# An antibody Fv against a RelE/ParE family toxin

The target, a type II toxin-antitoxin system RelE/ParE family toxin from Actinomycetes: MAPPFVLAFSVEAQQTLVDLKRPQHGKKKKKVDKALKLLQDAGPGYPGLNSHKLNGLTGPGGADLWDSYVENNTPSAWRIYWVYGDNDYIFVVEIGPHK

The starting Fv: VH: QVQLVQSGAEVKKPGSSVKVSCKASGGSFRFYAISWVRQAPGQGLEYLGYIELFRGTARYNQKFKGRVTITADKSTSTAYMELSSLRSEDTAVYYCARGPGLIIGGSERLYWGQGTMVTVSS VL: DVVMTQSPLSLPVTLGQPASISCRSSQSLEPFFGDTFLYWFQQRPGQSPRRLIYKVSNRDSGVPDRFSGSGSGTDFTLKISRVEAEDVGVYYCMQSDYLPATFGQGTKLEIK

Here is the predicted structure of the unmutated complex.
Amino acid sequence: MAPPFVLAFSVEAQQTLVDLKRPQHGKKKKKVDKALKLLQDAGPGYPGLNSHKLNGLTGPGGADLWDSYVENNTPSAWRIYWVYGDNDYIFVVEIGPHK
Amino acid sequence: QVQLVQSGAEVKKPGSSVKVSCKASGGSFRFYAISWVRQAPGQGLEYLGYIELFRGTARYNQKFKGRVTITADKSTSTAYMELSSLRSEDTAVYYCARGPGLIIGGSERLYWGQGTMVTVSS
Amino acid sequence: DVVMTQSPLSLPVTLGQPASISCRSSQSLEPFFGDTFLYWFQQRPGQSPRRLIYKVSNRDSGVPDRFSGSGSGTDFTLKISRVEAEDVGVYYCMQSDYLPATFGQGTKLEIK
């Protein structure tokens, strides 16, 4: 599968994106938007996304769960958690602080 | 190539419930959302809610929260919308539409069902 | 909930002339991920709604280039450069930037 990807969002991920529209979250919103655009346009292999398959964890339908960086790897740095979908889709399961 | 086929027209009495089905064919059912929209005679479109299919999570327009239930059966590729405590103002054509709740990038695809007339009369 | 207000509600137009439909949101539709989720639908008499424009300005597949969308913030516009007989119907804007998604009340386009 090769970029560009189509990003589809879980209810939880969409709610996070809506919450990020609040003015106090402006910096975080810019970082998330940039990471999502890279995931869409360049795909998970883009070096700055540092995408990893999360061993021992699966997403919806038993698909392998992946994460990608929104921020530098610091405590509670934000990540995008996602799975490959059919065709050129990526399903974003969750966006938020590293767990 | 995606088709959405809805169940047939219904005539209901006030206070009863109606359940409209929407069978999807073509494409992957599991990674999309099914939205429900209605249109009363001579009126505009009104959004009811949707179900996101990989987790089975439904979200509702708050106007209808408590009266509408949206579900899906992945084995039959069918989504359902049930509206309870029917009133005459619920008389409308009910549409399902296939598309994710939120999609970013690429070509976005949104397909509509043919509509289901629900008439509520005493 | 975000209220979407269209104007005009009735739009009689002479064949070949331009048409413009306004859609205003009760709160700013701030872009996220670089996009604003504002859509235009066409509903011809007796038919299901059909998407014309997605994300403010992108024409859907098979939509003639005489249709265009623009706008940002609270103010959005659908334009038809030269109205044809087949354009008769009701036009709706819809936003999905905020949950739940909401529609404008519709603009009925007629040939006068």
């Amino acid at each position: 599968m090769a970029p560009p990807f189509v990003l589809a969002f879980s209810v939880e991920a969409q709610q996070t994106l809506v919450d990020l529209k609040r003015p106090q979250h402006g910096k975080k919103k810019k970082k998330v938007d940039k990471a999502l655009k890279l995931l869409q346009d360049a795909g998970p292999g883009y070096p700055g996304l540092n995408s990893h398959k999360l061993n021992g964890l699966t997403g919806p339908g038993g698909a392998d769960l992946w994460d990608s960086y929104v921020e530098n790897n610091t405590p509670s740095a934000w990540r995008i958690y996602w799975v490959y979908g059919d065709n050129d889709y990526i399903f974003v399961v969750e966006i938020g602080p590293h767990k | 190539q995606v088709q959405l086929v809805q169940s047939g027209a219904e005539v209901k009495k006030p206070g009863s419930s109606v359940k409209v089905s929407c069978k999807a064919s073509g494409g992957s059912f599991r990674f999309y959302a099914i939205s429900w929209v209605r249109q009363a005679p001579g009126q505009g479109l009104e959004y009811l809610g949707y179900i996101e299919l990989f987790r089975g999570t439904a979200r509702y327009n708050q106007k209808f929260k408590g009266r509408v239930t949206i579900t899906a059966d992945k084995s039959t590729s069918t989504a359902y919308m049930e509206l309870s405590s029917l009133r005459s103002e619920d008389t409308a054509v009910y549409y399902c539409a296939r598309g994710p709740g939120l999609i970013i990038g690429g070509s976005e695809r949104l397909y509509w069902g043919q509509g289901t007339m629900v008439t509520v009369s005493s | 909930d975000v209220v979407m207000t269209q104007s005009p509600l009735s739009l009689p137009v002479t064949l070949g002339q331009p048409a413009s439909i306004s859609c205003r949101s009760s709160q700013s539709l701030e872009p996220f991920f670089g996009d604003t989720f504002l859509y235009w639908f066409q509903q011809r008499p007796g038919q299901s709604p059909r998407r014309l424009i997605y994300k403010v300005s992108n024409r859907d597949s098979g939509v003639p280039d005489r249709f265009s969308g623009s706008g940002s913030g609270t103010d959005f516009t659908l334009k038809i450069s030269r109205v044809e007989a087949e354009d008769v119907g009701v036009y709706y804007c819809m936003q999905s930037d905020y949950l739940p998604a909401t529609f404008g009340q519709g603009t009925k386009l007629e040939i006068k």

The site combined strands and helices. VH lay over the toxin's strand residues Leu7 to Phe9, Asp86, Tyr89 and Phe91, and reached the helix at Val11. VL covered the helical surface around Lys21, Asp33 and Leu36.

Every structure and every effect on binding described here was computed, not measured. Numbering is sequential along each chain, with no antibody scheme applied. Binder residues are marked VH or VL, and unmarked residues are the toxin's. Each step began from the working design, the best one up to that point.

## CDR-H3, CDR-L1 and the helix from Val11 to Lys21

Step 1 made VH L102Y and VL F32D, after which the Fv was predicted to hold the toxin more tightly than at the start. VL Phe32 had rested against Leu17 and Lys21, whereas the aspartate formed a salt bridge with Lys21. VH Tyr102 kept the leucine's contact with Gln14 but lost its packing and backbone hydrogen bond with Phe9, and VH Phe54 gained Val83. Charge pairing is a plausible source of the gain, though neither substitution was tested alone. Both entered the working design.

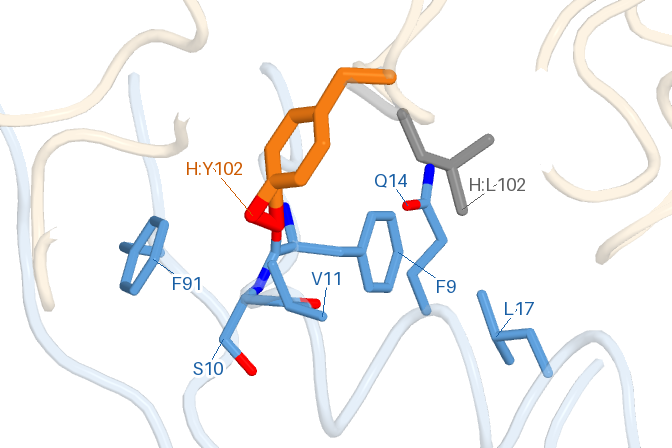
VH L102Y near the toxin's Phe9 and Gln14, with the old side chain gray, the new one orange and toxin residues blue. Throughout, dashed lines are the polar contacts of just the one model drawn; only those that persist from model to model count as bonds in the text.

Step 2 combined VH F29S, VH R59I and VL Y98L, and modelled engagement was essentially unchanged. VH Ile59 settled against Val11, which the arginine had only grazed, while VL Leu98 gave up most of the tyrosine's contact with Lys21. VH position 29 made no lasting contact either way. A small gain and a small loss may have cancelled, and nothing was kept.

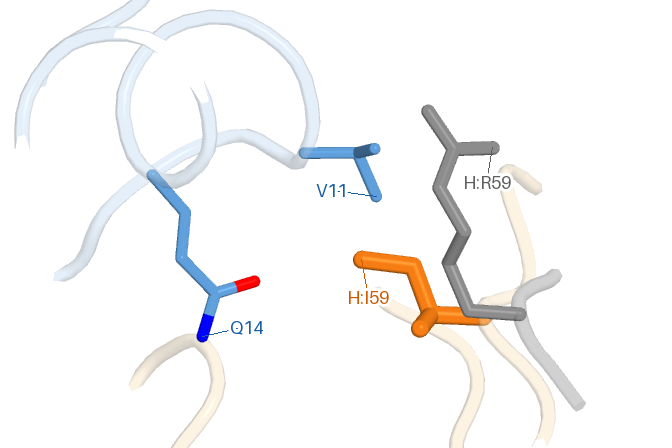
VH R59I beside the toxin's Val11 and Gln14.

## CDR-L1 at Asp33 and Leu36

Step 3, VL E30W with VL F33N, seemed to hurt predicted binding badly. VL Glu30 had lain against Lys21 and shared a backbone hydrogen bond with it. VL Phe33 had covered Phe9, Asp33 and Leu36, a largely hydrophobic patch that a small amide would probably cover poorly. The variant could not be placed reliably, so its own contacts are unknown, and it was dropped.

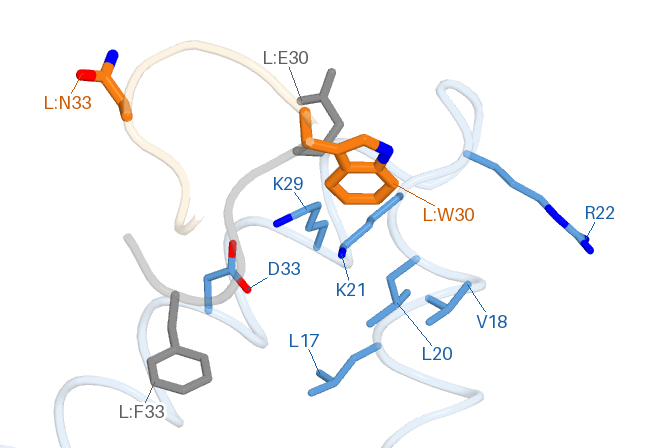
VL F33N and VL E30W, laid onto the earlier design's pose, near the toxin's Lys21, Lys29 and Asp33.

In step 4, VH F31L, VH G105Y and VL F33V sharply lowered computed binding and were discarded. VH Phe31 had sat on Gly85, and VH Gly105 had skimmed Val6 and Gln40, where a tyrosine may not fit. No dependable pose emerged. Losing the VL Phe33 ring was common to this step and the previous one, which was suggestive without isolating a cause.

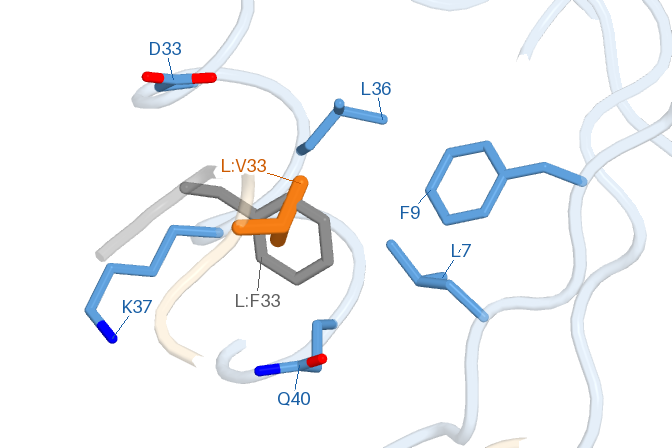
VL F33V among the toxin's Leu7, Phe9, Asp33 and Leu36.

## The charges at Glu12 and Lys21

After VH R55M and VL D32E in step 5, the Fv was predicted to hold on more loosely than the working design, which stayed in place. VH Met55 touched Pro60 and Phe91 but could not replace the arginine's salt bridge to Glu12. VL Glu32 still paired with Lys21, although VL Glu30 lost its backbone hydrogen bond there. Either polar loss could have mattered.

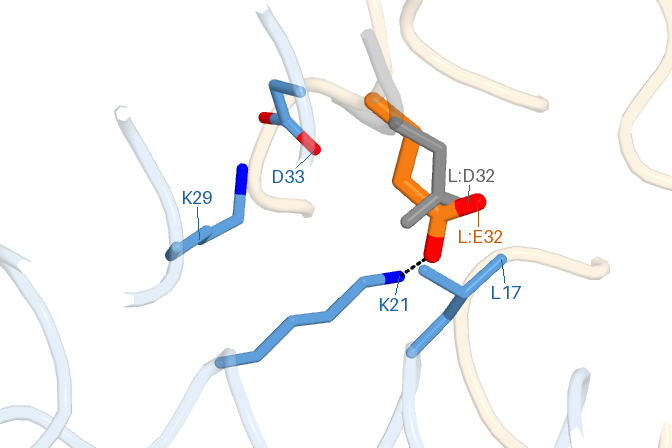
VL D32E with the toxin's Leu17, Lys21, Lys29 and Asp33.

Step 6 paired VH S107I with VL Y98K, and modelled engagement fell steeply. VH Ser107 had only brushed Val6, while VL Tyr98 had leaned on Lys21. Putting one lysine beside another could be repulsive, but the variant's position was too uncertain to confirm that. Neither substitution was retained.

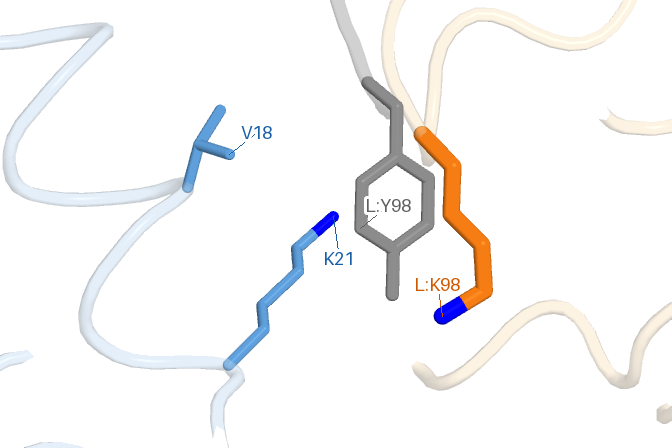
VL Y98K next to the toxin's Val18 and Lys21.

## The VH loops along the strands

Step 7, with VH F31Y, VH Y102F, VH S107Y and VL D32F, looked very harmful to predicted binding and was set aside. VH Phe102 picked up Phe9 and VH Tyr107 met Val6, but VH Tyr31 left Gly85 and VH Phe54 left Val83. Restoring VL Phe32 exchanged the salt bridge for packing against Leu17 and Lys21, and VL Glu30 lost its backbone hydrogen bond. The added aromatic contacts apparently did not make up for these losses.

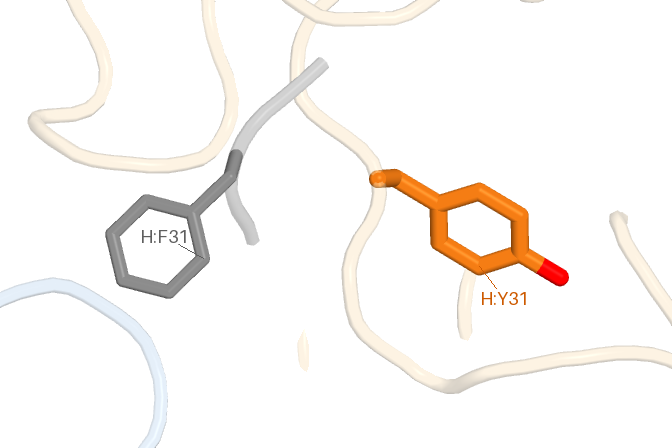
VH F31Y, with the old binder laid onto the new pose and no toxin residue close enough to draw.

In step 8, VH S28N, VH Y102F, VH L110V and VL D32W greatly reduced computed binding, and none was kept. They replaced the serine that had hydrogen-bonded to Asp86, the tyrosine on Gln14 and the aspartate paired with Lys21; VH Leu110 had no stable partner. Without a trustworthy pose, the damage could not be traced further.

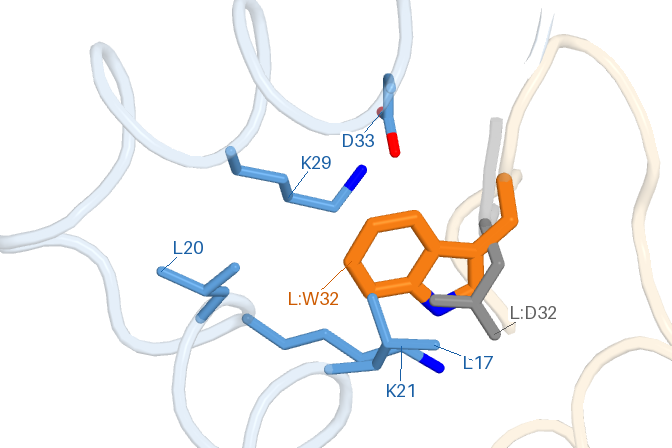
VL D32W near the toxin's Leu17, Lys21, Lys29 and Asp33.

After VH T57W and VH I104F in step 9, the predicted grip was looser, so the working design stood. VH Thr57 had packed against Val11, and VH Ile104 had lightly touched Val6 to Ala8. Neither larger ring found a steady partner. VH Phe31 gained Pro60, but VH Tyr32 lost Tyr89 and VH Phe54 lost Val83, as though the added bulk had shifted the loops.

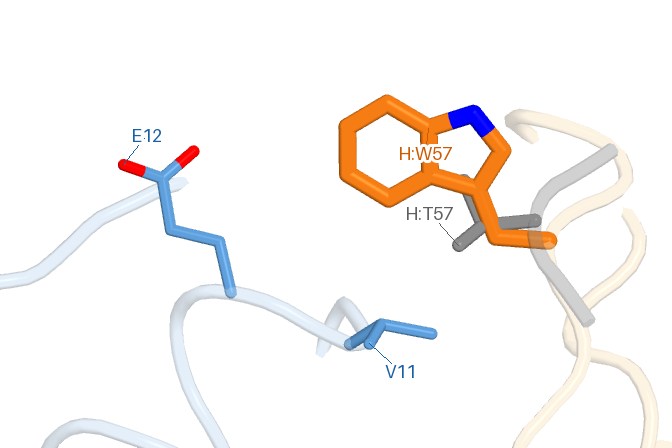
VH T57W beside the toxin's Val11 and Glu12.

## CDR-L3 and CDR-H2 on the helix

Step 10 brought in VH R30K, VL D32R and VL D97T, and modelled engagement dropped far below that of the working design. VH Arg30 had made only glancing contact with Gly61 and Ala63, but both VL aspartates had formed salt bridges with Lys21. Removing both and adding a positive charge probably disfavored that lysine, although no reliable pose was available to show it. The variant was dropped.

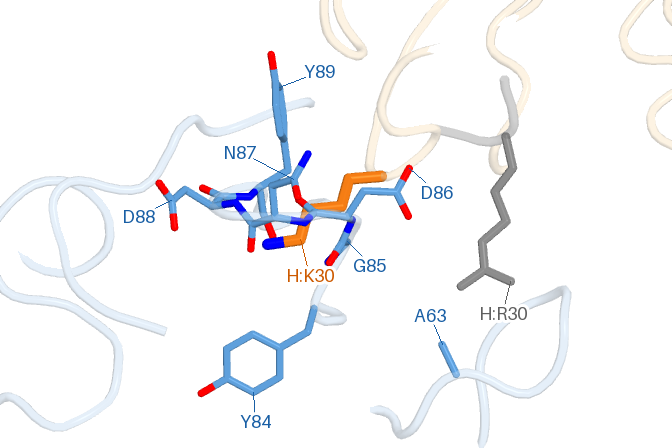
VH R30K, laid onto the earlier design's pose, near the toxin's Ala63 and Tyr84 to Tyr89.

Step 11, comprising VH Y50V, VH R59Y, VL Y98R and VL L99Q, appeared to hurt predicted binding and was not adopted. VH Tyr59 reached Val11 as VH Val50 let go of it. VL Arg98 met Val18 but brought a positive charge close to Lys21, and VL Gln99 lost the leucine's packing against Gln14 and Val18. Elsewhere, VH gained some contacts and lost others, including the hydrogen bond from VH Ser28 to Asp86.

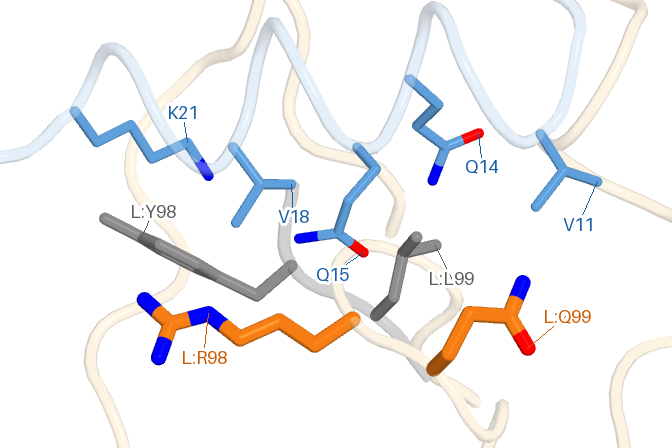
VL L99Q and VL Y98R along the toxin's Gln14, Gln15, Val18 and Lys21.

In step 12, VH T57L, VH Y102M, VL D97E and VL Y98I lowered computed binding severely and were discarded. The original residues had contacted Val11, Gln14 and, for both VL positions, Lys21. Glutamate preserved the charge of VL Asp97 but perhaps not its geometry. The complex was too poorly defined to single out any substitution.

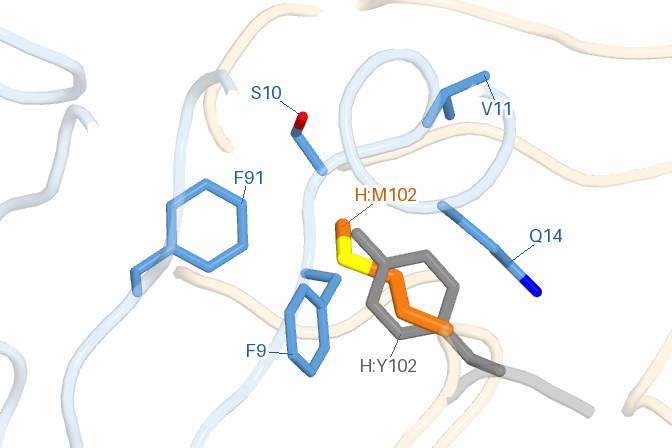
VH Y102M near the toxin's Phe9, Val11 and Gln14.

## CDR-H3 at Asp86 and Tyr89

After VH R59I, VH P100Y and VH S107G in step 13, the Fv was predicted to hold the toxin more tightly, and all three were carried forward. VH Pro100 had made no steady contact, whereas the tyrosine lay against Ala8, Asp86 and Tyr89 and hydrogen-bonded to the Asp86 backbone. VH Ile59 again met Val11, VH Gly107 brushed Tyr89, and VH Glu108 gained a backbone hydrogen bond with Tyr89.

Meanwhile, VH Ser28 lost its hydrogen bond to Asp86 and VH Tyr32 left Tyr89, so CDR-H3 seemed to take over this patch from CDR-H1. The tyrosine made the most conspicuous new contacts, but its share of the gain was not isolated.

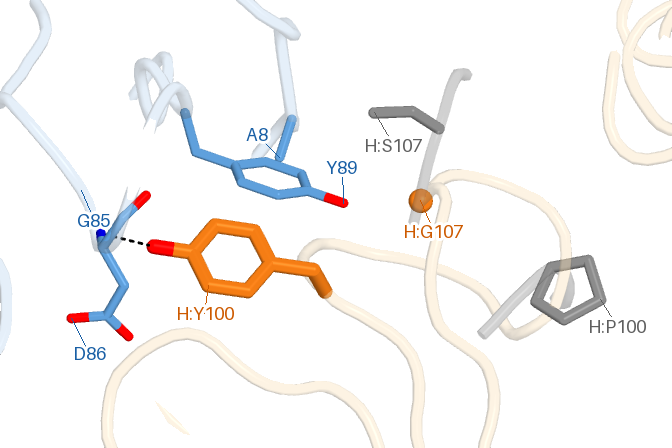
VH P100Y and VH S107G, with the old binder laid onto the new pose, by the toxin's Ala8, Asp86 and Tyr89.

## CDR-L1 across the helical face

Step 14 combined VH F29S, VH Y50D, VL F33Y and VL Y98L, and modelled engagement strengthened. VL Tyr33 kept the phenylalanine's contacts with Leu7, Phe9, Asp33 and Leu36 and extended to Lys37 and Gln40, polar neighbors that may suit a hydroxyl. VH Ser29 grazed Asp86, VH Asp50 gave up Val11, and VL Leu98 eased away from Val18 and Lys21. Elsewhere, VH Ile59 gained Gln15 and VL Glu30 gained Lys29, although VL Asp32 approached the like-charged Asp33. All four substitutions joined the working design, with their separate contributions unresolved.

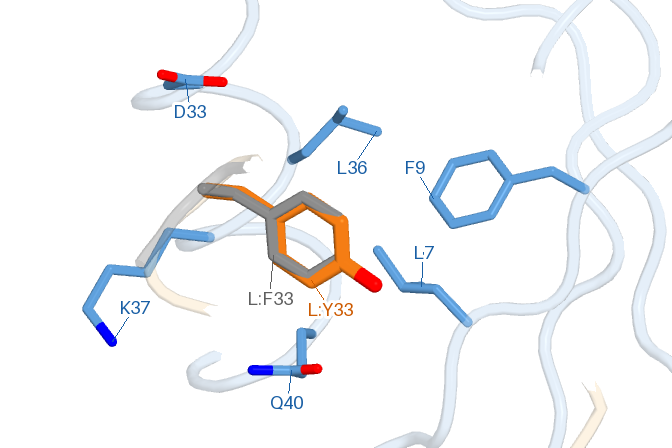
VL F33Y among the toxin's Leu7, Phe9, Asp33, Leu36, Lys37 and Gln40.

Step 15, VH Y100N with VL D32W, seemed to cost a great deal of predicted binding and was rejected. VH Asn100 retained only Tyr89, losing Ala8, Asp86 and the hydrogen bond. VL Trp32 spread over Leu17, Lys21, Lys29 and Asp33 but could form no salt bridge. Each substitution removed a specific polar interaction, and either could have been responsible.

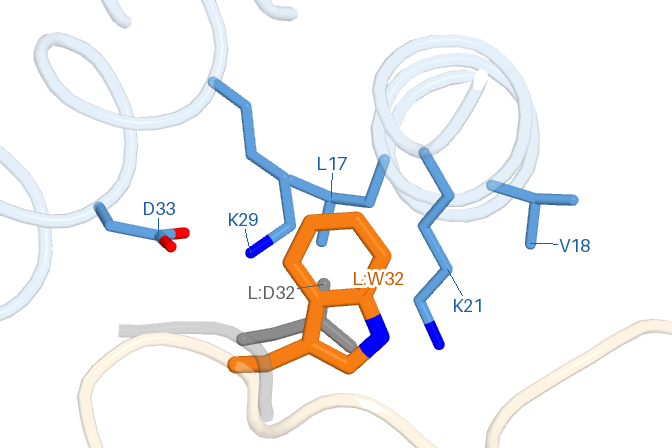
VL D32W beside the toxin's Leu17, Val18, Lys21, Lys29 and Asp33.

In step 16, VL E30Y and VL F37V greatly lowered computed binding and were not kept. VL Tyr30 preserved the glutamate's contacts with Lys21 and Lys29, though without its negative charge. VL Val37 lost the phenylalanine's contacts with Phe9, Gln14 and Leu17. VL Ser96 also lost its backbone hydrogen bond with Gln14, and VH Ile59 left Gln15. The missing ring offered the more visible explanation, but charge may have contributed.

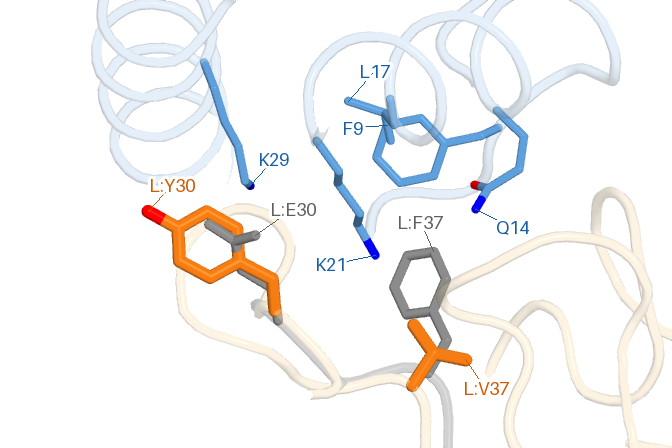
VL E30Y and VL F37V with the toxin's Phe9, Gln14, Leu17, Lys21 and Lys29.

## The whole interface

The best design came from step 14. It carried VH F29S, Y50D, R59I, P100Y, L102Y and S107G, with VL F32D, F33Y and Y98L. Its predicted binding was far better than that of the starting Fv, with moderate confidence in the modelled interface.

Its sequence: VH: QVQLVQSGAEVKKPGSSVKVSCKASGGSSRFYAISWVRQAPGQGLEYLGDIELFRGTAIYNQKFKGRVTITADKSTSTAYMELSSLRSEDTAVYYCARGYGYIIGGGERLYWGQGTMVTVSS VL: DVVMTQSPLSLPVTLGQPASISCRSSQSLEPDYGDTFLYWFQQRPGQSPRRLIYKVSNRDSGVPDRFSGSGSGTDFTLKISRVEAEDVGVYYCMQSDLLPATFGQGTKLEIK

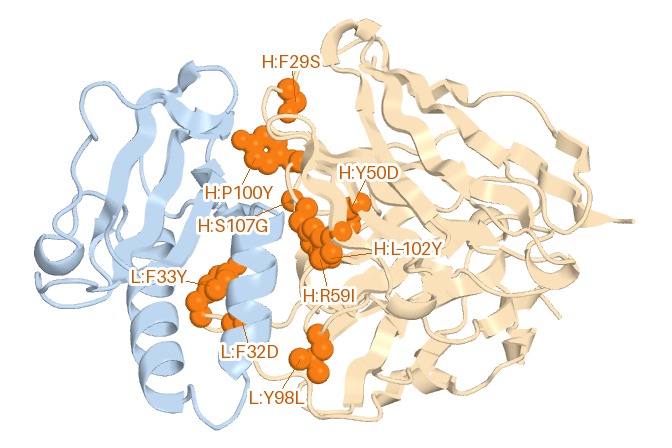
The final complex, with the toxin pale blue, the Fv pale orange and side chains that differ from the start as orange spheres.

On the helical face, the predictions favored acidic side chains around Lys21, with VL Asp32 and VL Asp97 forming salt bridges and VL Glu30 alongside. They also favored aromatic rings at VL positions 33 and 37, covering the hydrophobic surface of Leu7, Phe9, Leu17 and Leu36.

On the strands, the favored design placed VH Tyr100 against Ala8, Asp86 and Tyr89, and VH Phe31 and VH Phe54 over Pro60 and Phe91. VH Tyr102 lay on Gln14 and, in the final model, made the backbone hydrogen bond with Phe9. Modestly sized VH Thr57 and VH Ile59 met Val11, while VH Arg55 paired with Glu12.

The predictions disfavored variants that put positive charge near Lys21, replaced VL Asp32, shrank the rings at VL 33, VL 37 or VH 100, or added bulk at VH 57 or VH 107. Because every step changed several residues together, these preferences are inferences, best supported where the same pattern recurred.